# Mutating a minibinder against ribosome-binding factor A

The target is bacterial ribosome-binding factor A.

Target sequence: MANTLRVEKITAEILRALSEILRTEVHDLRVAEHFGSITRVDLTRDLRHATVYISVFGDQESQKAFMDGLASARGFIRSELGRRVRLRHIPDLHFKLDLSLEKGAQVISLIENLRSQGQL

Starting binder sequence: SKKKEELKKIEKEFKLYFEVLLLLAALRRAAAAEEDDEEEKAARAAYDKEVPKVFFEDMTESIKRRQ

Computed backbone of the complex, before any changes:
């Protein structure tokens, strides 16, 4: 198992590499035609699994399309990651939809609406 | 045009999402301040700074590509 400092450094490298791969190398239209970005990467201490959290703008159809495109391209994305980051073992990638930014934005909007109505 | 209006809506939502992301990063840094290990704390802070940078770059490039 890697120590915590090494895991955090590798996680940051993975974050940057995956962002570049998604932006420049994934040509599936479900990904390329939607607005999505990585908001978090959790790497296990044994370096074998990386959970990649994705925020996608739009309705549930857009979110599903983006995530389906990522799932379809997962093997390619993992292969590209191995070419860009020096790792003894390339982690398996697990893509998960992140709704926290959307929910946070809804709370902020609700507060602003209440303020404009004089209820705060 | 319709495309211009949609892009403006996305830009507005992006700014709001970015503010939420910055708040979450700040909360994680505050929670990490209770860590015993200074190296571990510094590593988490560095990662938390990187996430908003990556998000900003991704979304600005995506918006630019659609213009």
């Amino acid at each position: 198992m890697a120590n915590t400092l090494r895991v955090e450094k590798i996680t940051a490298e993975i974050l940057r590499a995956l962002s570049e791969i998604l932006r420049t190398e994934v040509h599936d239209l479900r990904v390329a035609e939607h607005f999505g970005s990585i908001t978090r990467v959790d790497l296990t201490r044994d370096l074998r699994h990386a959970t990649v959290y994705i925020s996608v703008f739009g309705d549930q159809e857009s979110q599903k399309a983006f995530m389906d495109g990522l799932a379809s391209a997962r093997g390619f994305i993992r292969s590209e990651l191995g070419r860009r980051v020096r790792l003894r073992h390339i982690p398996d990638l697990h893509f998960k939809l992140d709704l926290s930014l959307e929910k946070g934005a809804q709370v902020i909007s609700l507060i602003e609406n209440l303020r404009s109505q004089g209820q705060l | 045009s319709k495309k211009k209006e949609e892009l403006k809506k996305i830009e507005k939502e992006f700014k709001l999402y970015f503010e939420v992301l910055l708040l979450l990063a700040a909360l994680r840094r505050a929670a990490a301040a209770e860590e015993d290990d200074e190296e571990e704390k510094a590593a988490r802070a560095a990662y938390d700074k990187e996430v908003p940078k990556v998000f900003f770059e991704d979304m600005t490039e995506s918006i630019k590509r659609r213009q």

All structures and binding effects described here are predicted by computer rather than measured in a laboratory.

## Round 1: arginine in place of Glu13, methionine in place of Glu50

Think of these mutations as a predicted downgrade from the reference, the best binder so far, which here is the starting sequence. Glu13 only grazes the target's Phe57, while Glu50 touches target Leu15 and forms a salt bridge with target Arg16. Methionine cannot supply that charge pairing, but the variant has no reliable placement, and either mutation could be responsible.

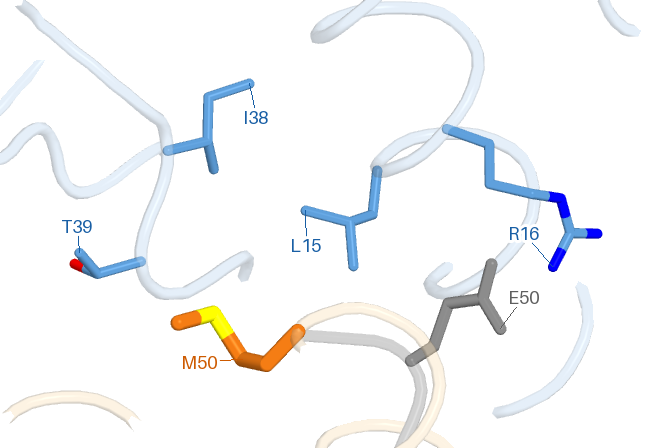
Methionine in place of Glu50, overlaid on the reference pose near target Leu15 and Arg16, with the old side chain gray, the new one orange and target residues blue. The close-ups each come from a single predicted structure, whose polar contacts are dashed; the description keeps to bonds found in a majority of the models.

## Round 2: glutamate in place of Arg44

Predicted binding improves with this mutation. On the binder's second helix, Arg44 forms a salt bridge with the target's Glu8, whereas glutamate puts two negative charges together. Binder Met59 gains a contact with target Gly36, but the contacts do not really explain the improvement. Glu44 enters the reference.

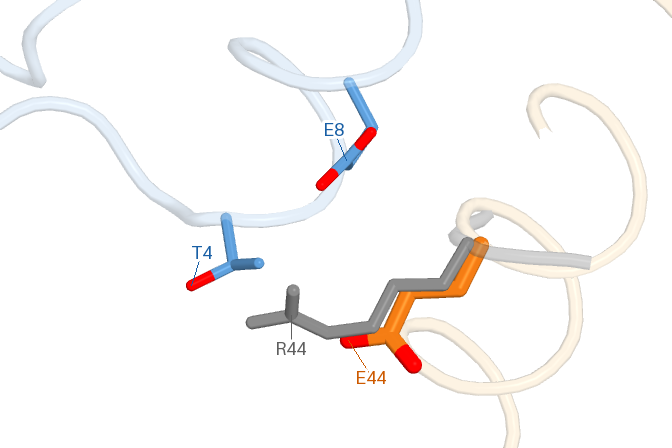
Glutamate in place of Arg44, beside target Thr4 and Glu8.

## Round 3: lysine in place of Arg66

Following this mutation, the target is expected to be bound about as well as by the reference. Both side chains hydrogen-bond to the backbone of target Ala32 and His34 and lie against target Phe35, suggesting that either long, positive residue serves. The reference keeps Arg66.

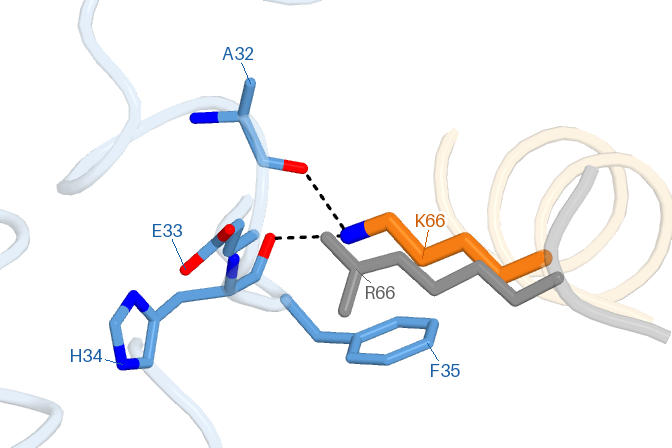
Lysine in place of Arg66, beside target Ala32, His34 and Phe35.

## Round 4: glutamate in place of Met59

If glutamate is engineered in here, the target is predicted to find the binder a far looser partner. Met59 nestles against target Phe35, Gly36, Ser37 and Phe57. Burying a charge between those aromatic rings is probably costly, and the variant has no dependable pose.

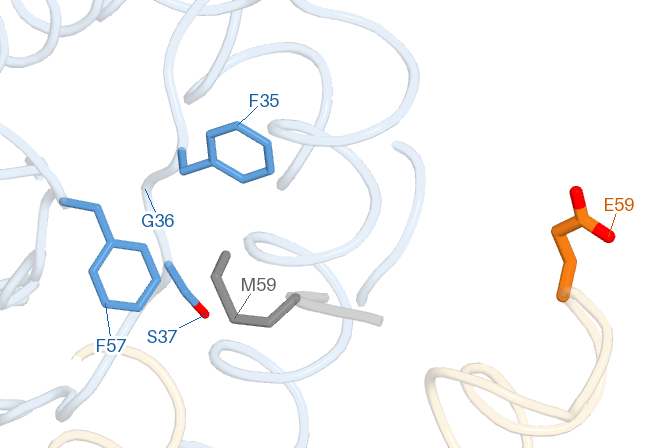
Glutamate in place of Met59, overlaid on the reference pose near target Phe35 and Phe57.

## Round 5: lysine in place of Phe14, arginine in place of Ser62

Computed affinity following these mutations turns out far higher. On the first helix, Phe14 rests against the target's Phe57, which lysine only brushes. On the second, Ser62 touches only target Phe35; arginine keeps that contact, reaches target Arg23 and hydrogen-bonds to the backbone of target Leu22 and Gly36.

Binder Leu7 and Ile63 also gain contacts with target Phe35, although a few contacts disappear elsewhere. Firmer anchoring around this loop is a plausible explanation, but neither mutation is tested alone. Both join the reference.

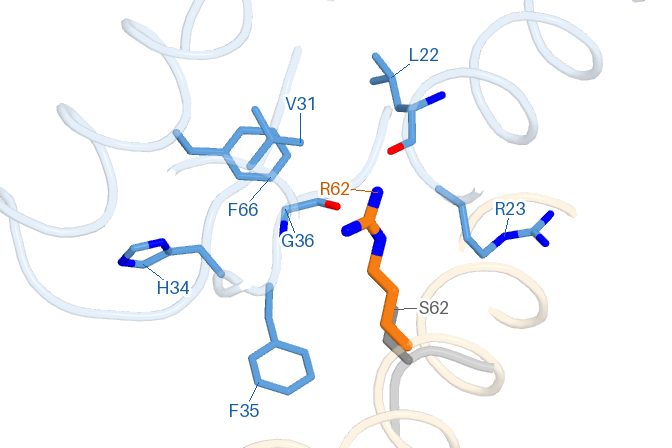
Arginine in place of Ser62, among target Leu22, Arg23, Phe35 and Gly36.

## Round 6: leucine in place of Ala43, leucine in place of Phe55, alanine in place of Arg65

This variant is a much weaker predicted hit than the reference, with no trustworthy pose. Ala43 sits against target Leu5 and Glu8, where leucine may crowd. Phe55 covers the target's strand residues Ser37 and Thr39, and Arg65 donates a hydrogen bond to the backbone of target Arg23, which alanine's side chain cannot. Any of these changes could matter.

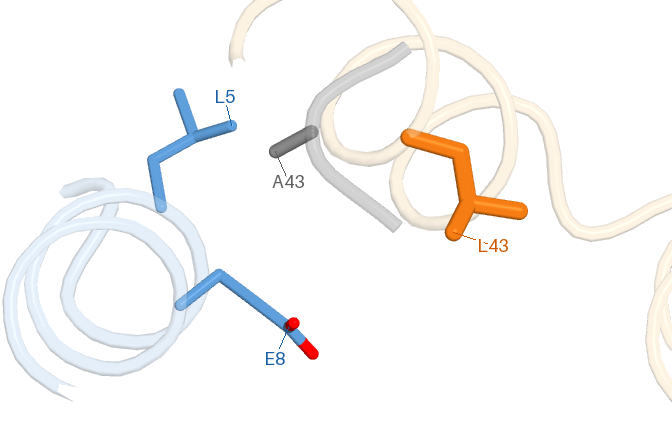
Leucine in place of Ala43, overlaid on the reference pose near target Leu5 and Glu8.

## Round 7: phenylalanine in place of Leu16, aspartate in place of Glu19, asparagine in place of Glu50

Think of this trio as a large predicted downgrade. Leu16 touches target Ala105, Glu19 lies near the like-charged target Glu112, and Glu50 pairs with target Arg16. Added bulk at 16 or lost charge at 50 might hurt, but the variant's placement is too uncertain to tell.

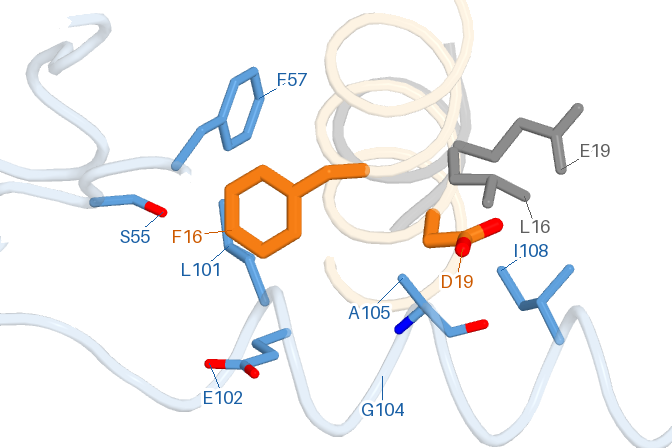
Phenylalanine in place of Leu16 and aspartate in place of Glu19, overlaid on the reference pose near target Ala105 and Ile108.

## Round 8: tyrosine in place of Leu24

Modelled binding deteriorates with this mutation. Leu24 scarcely reaches the target's Leu101, whereas tyrosine contacts both it and target Ser100, hydrogen-bonding to the latter's backbone. At the binder's far end, Arg62 loses its contact with target Arg23 but gains a backbone hydrogen bond. The contacts leave the decline unexplained, and Leu24 stays.

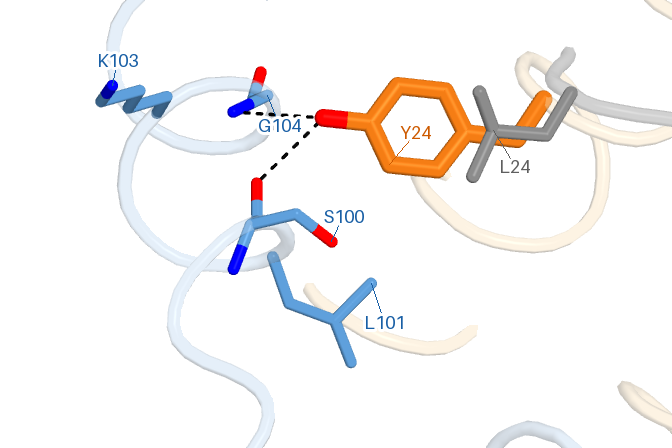
Tyrosine in place of Leu24, beside target Ser100 and Leu101.

## Round 9: alanine in place of Leu21

Following this mutation, the target is expected to be bound far worse than by the reference. Leu21 makes a hydrophobic contact with the target's Leu101. Alanine is probably too short to fill that space, and no convincing complex emerges.

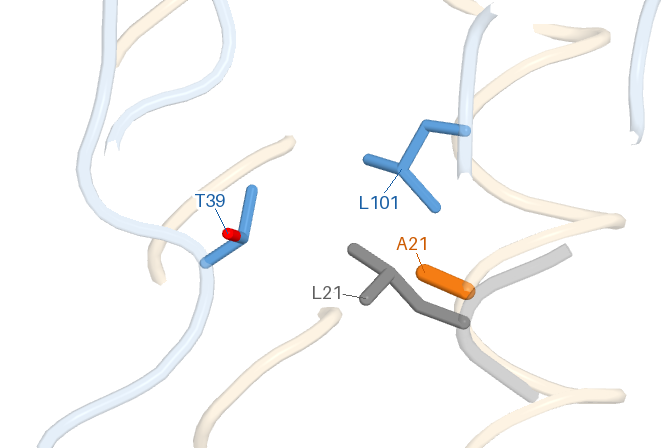
Alanine in place of Leu21, near target Thr39 and Leu101.

## Round 10: phenylalanine in place of Leu21, serine in place of Leu23, valine in place of Tyr47

With these mutations, the target is predicted to find the binder a far looser partner. The two leucines meet target Leu101 and Ile108, respectively. Tyr47 lies across target Thr11, Ala12 and Leu15 and hydrogen-bonds to the backbone of target Val41. Valine lacks that reach and hydroxyl, although the unresolved pose cannot be blamed on it alone.

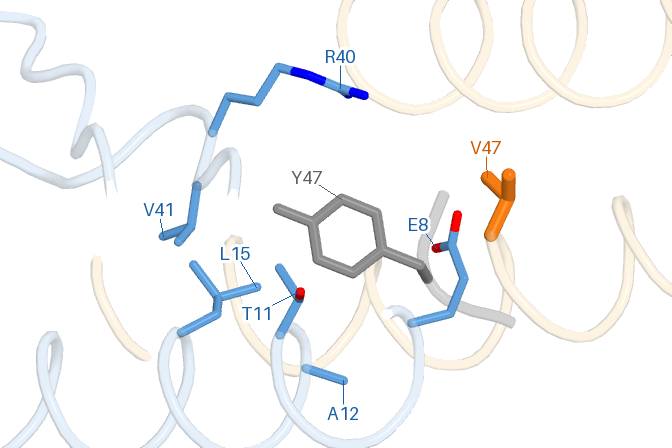
Valine in place of Tyr47, overlaid on the reference pose near target Thr11, Leu15 and Val41.

## Round 11: lysine in place of Arg28, proline in place of Glu44, glutamate in place of Arg66

Predicted affinity turns out far lower, and no reliable pose is found. Lysine retains the positive charge near target Arg40. Proline, replacing a residue near target Glu8, may distort the second helix. Glutamate cannot donate the hydrogen bond that Arg66 makes to the backbone of target Glu33, and may repel that residue.

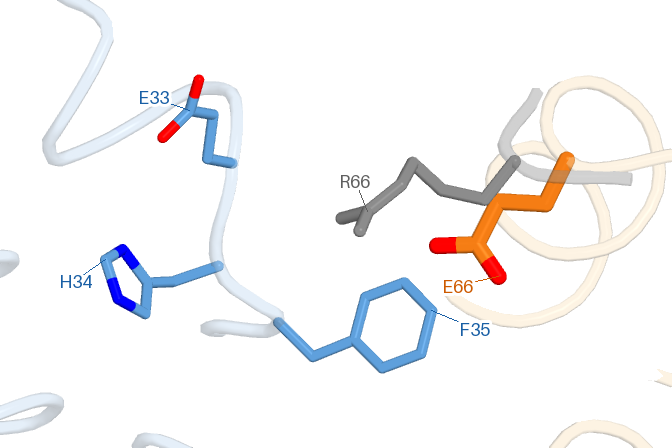
Glutamate in place of Arg66, near target Glu33 and Phe35.

## Round 12: isoleucine in place of Met59

The binder with isoleucine here is a weaker predicted hit than the reference. Isoleucine keeps methionine's contacts with target Phe35, Ser37 and Phe57 and adds target Gly36, while binder Arg62 loses touch with target Arg23. Its branched shape may shift the helix, but the contacts offer no clear cause. Met59 stays.

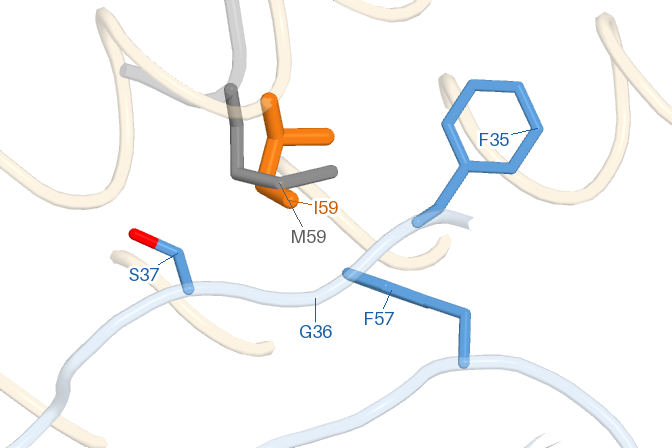
Isoleucine in place of Met59, among target Phe35, Gly36, Ser37 and Phe57.

## Round 13: lysine in place of Arg28, aspartate in place of Glu40, valine in place of Arg62

Think of this set as a large predicted downgrade, leaving the pose undetermined. The first two mutations conserve charge, near target Arg40 and Thr4. Valine cannot reproduce Arg62's hydrogen bonds to the backbone of target Leu22 and Gly36, making it the likeliest cause, though it is not tested separately.

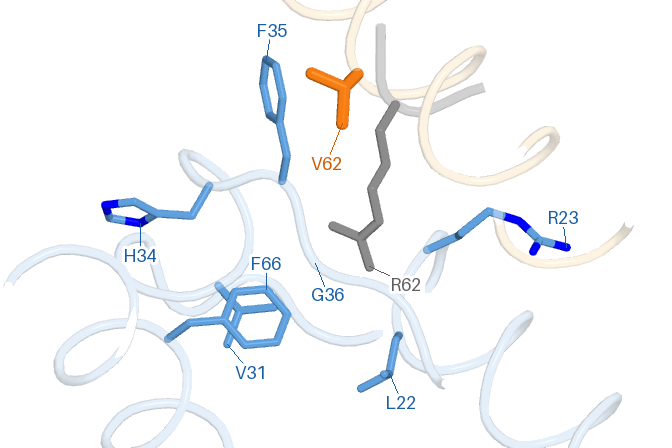
Valine in place of Arg62, near target Leu22, Phe35 and Gly36.

## Round 14: glycine in place of Tyr17

Computed binding deteriorates sharply with this mutation. Tyr17 spans the target's Phe57, Leu101, Glu102 and Ala105, whereas glycine retains only a faint contact with Leu101. Removing the ring probably leaves a cavity, and glycine also tends to destabilize helices.

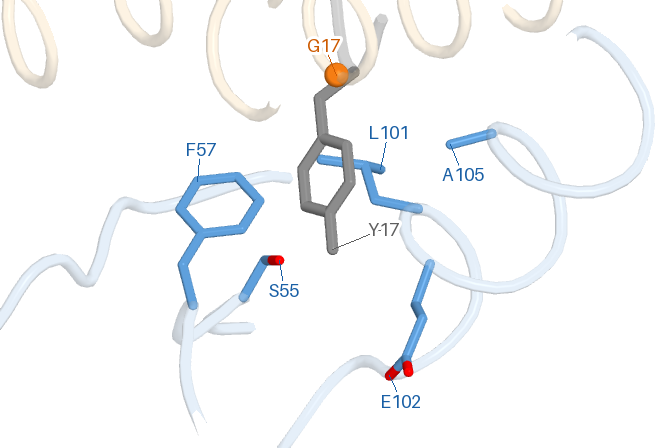
Glycine in place of Tyr17, near target Phe57, Leu101, Glu102 and Ala105.

## Round 15: aspartate in place of Glu13, proline in place of Leu21, leucine in place of Glu50

Following these mutations, the target is expected to be bound far worse than by the reference. Aspartate shortens a side chain touching target Phe57, proline may kink the first helix opposite target Leu101, and leucine cannot form the salt bridge with target Arg16. No credible pose emerges to distinguish these explanations.

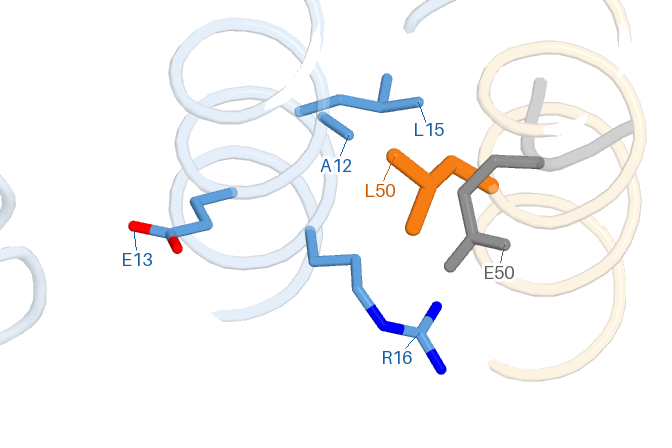
Leucine in place of Glu50, overlaid on the reference pose near target Leu15 and Arg16.

## Round 16: glycine in place of Tyr17, tyrosine in place of Leu24

If both are engineered in, the target is predicted to find the binder a much looser partner. Each mutation is unfavorable alone, and together they give no dependable pose. A new ring near target Leu101 apparently cannot replace the one lost between target Phe57 and Leu101.

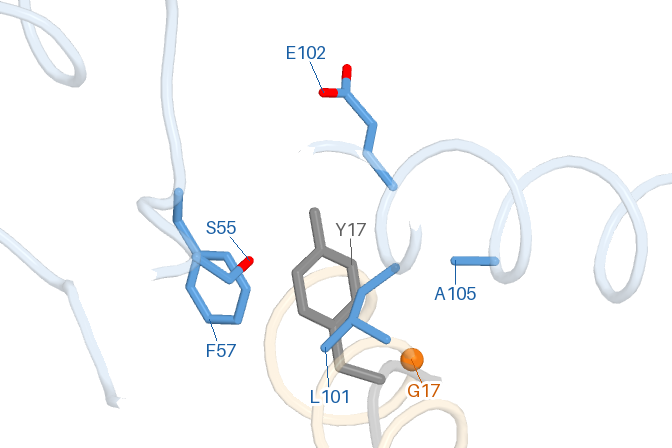
Glycine in place of Tyr17, overlaid on the reference pose near target Phe57 and Leu101.

## Round 17: methionine in place of Leu7, asparagine in place of Glu44, tyrosine in place of Asp58

Modelled affinity turns out far lower, and the variant's placement is uncertain. Leu7 touches target Phe35, and Glu44 neighbors target Glu8. Asp58 forms a salt bridge with target Arg23 and a hydrogen bond with target Ser37. A bulky, uncharged tyrosine seems ill suited there, though the other mutations may contribute.

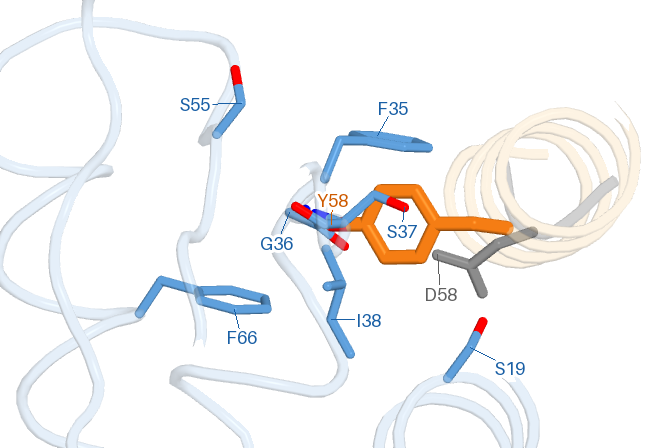
Tyrosine in place of Asp58, overlaid on the reference pose near target Ser19 and Ser37.

## Round 18: glutamine in place of Glu13, tyrosine in place of Leu24, isoleucine in place of Met59

This variant is a stronger predicted hit than the reference. Glutamine keeps the contact with target Phe57 while shedding a charge. Tyr24 reaches further than leucine, touching target Ser100, Leu101 and Gly104 and hydrogen-bonding to the backbone of Ser100 and Gly104. Ile59 keeps methionine's contacts and adds target Gly36, while binder Leu21 and Phe55 gain contacts too.

Tyr24 and Ile59 are each unfavorable alone, so their effects may depend on context. Glutamine could help, or the mutations could cooperate; no variant separates these possibilities. All three enter the reference.

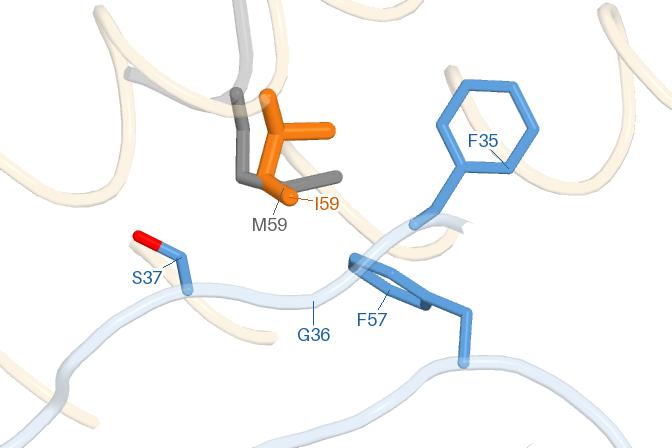
Isoleucine in place of Met59, beside target Phe35, Gly36, Ser37 and Phe57.

## Round 19: glycine in place of Tyr17, isoleucine in place of Val20, glutamate in place of Lys53

Think of these mutations as a large predicted downgrade, with no reliable pose. Val20 fits against target Leu101, Gly104, Ala105 and Ile108, where isoleucine might crowd, and Lys53 has no persistent target contact. Losing Tyr17's ring could suffice, given its effect alone in round 14.

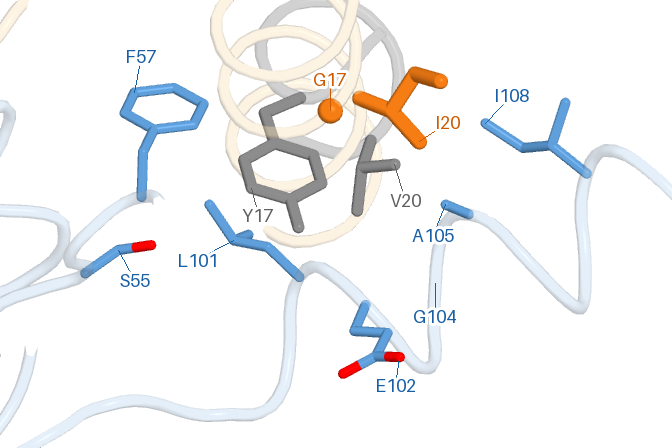
Isoleucine in place of Val20 and glycine in place of Tyr17, overlaid on the reference pose near target Leu101, Ala105 and Ile108.

## What the predictions favor

The best design comes from round 18 and carries Gln13, Lys14, Tyr24, Glu44, Ile59 and Arg62. Its interface is confidently modelled, and its predicted binding is far better than the starting binder's.

Final binder sequence: SKKKEELKKIEKQKKLYFEVLLLYAALRRAAAAEEDDEEEKAAEAAYDKEVPKVFFEDITERIKRRQ

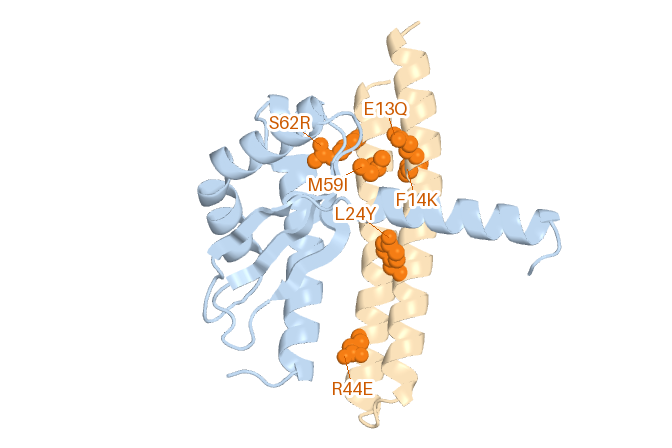
The final complex, with the target pale blue, the binder pale orange and side chains that differ from the start as orange spheres.

On the binder's first helix, the predictions favor hydrophobic cover for the target helix around Leu101. Aromatic Tyr17 and aliphatic Leu21 have the clearest support, with Val20 alongside. On the second helix, position 59 suits a hydrophobic side chain between target Phe35 and Phe57, next to binder Phe55. Tyr24 and Ile59 are favored only in combination with each other and Gln13.

Around this core, the models favor long, positive hydrogen-bond donors at binder positions 62 and 66 for the target backbone near Phe35. They also retain binder Tyr47 against target Leu15, and acidic Glu50 and Asp58 opposite target Arg16 and Arg23, although these three are only changed alongside other mutations. Glutamate is preferred to arginine at 44, for reasons the contacts do not reveal.

The predictions argue against stripping the side chains at 17 or 21, burying a charge at 59 and, less directly, putting proline into either helix.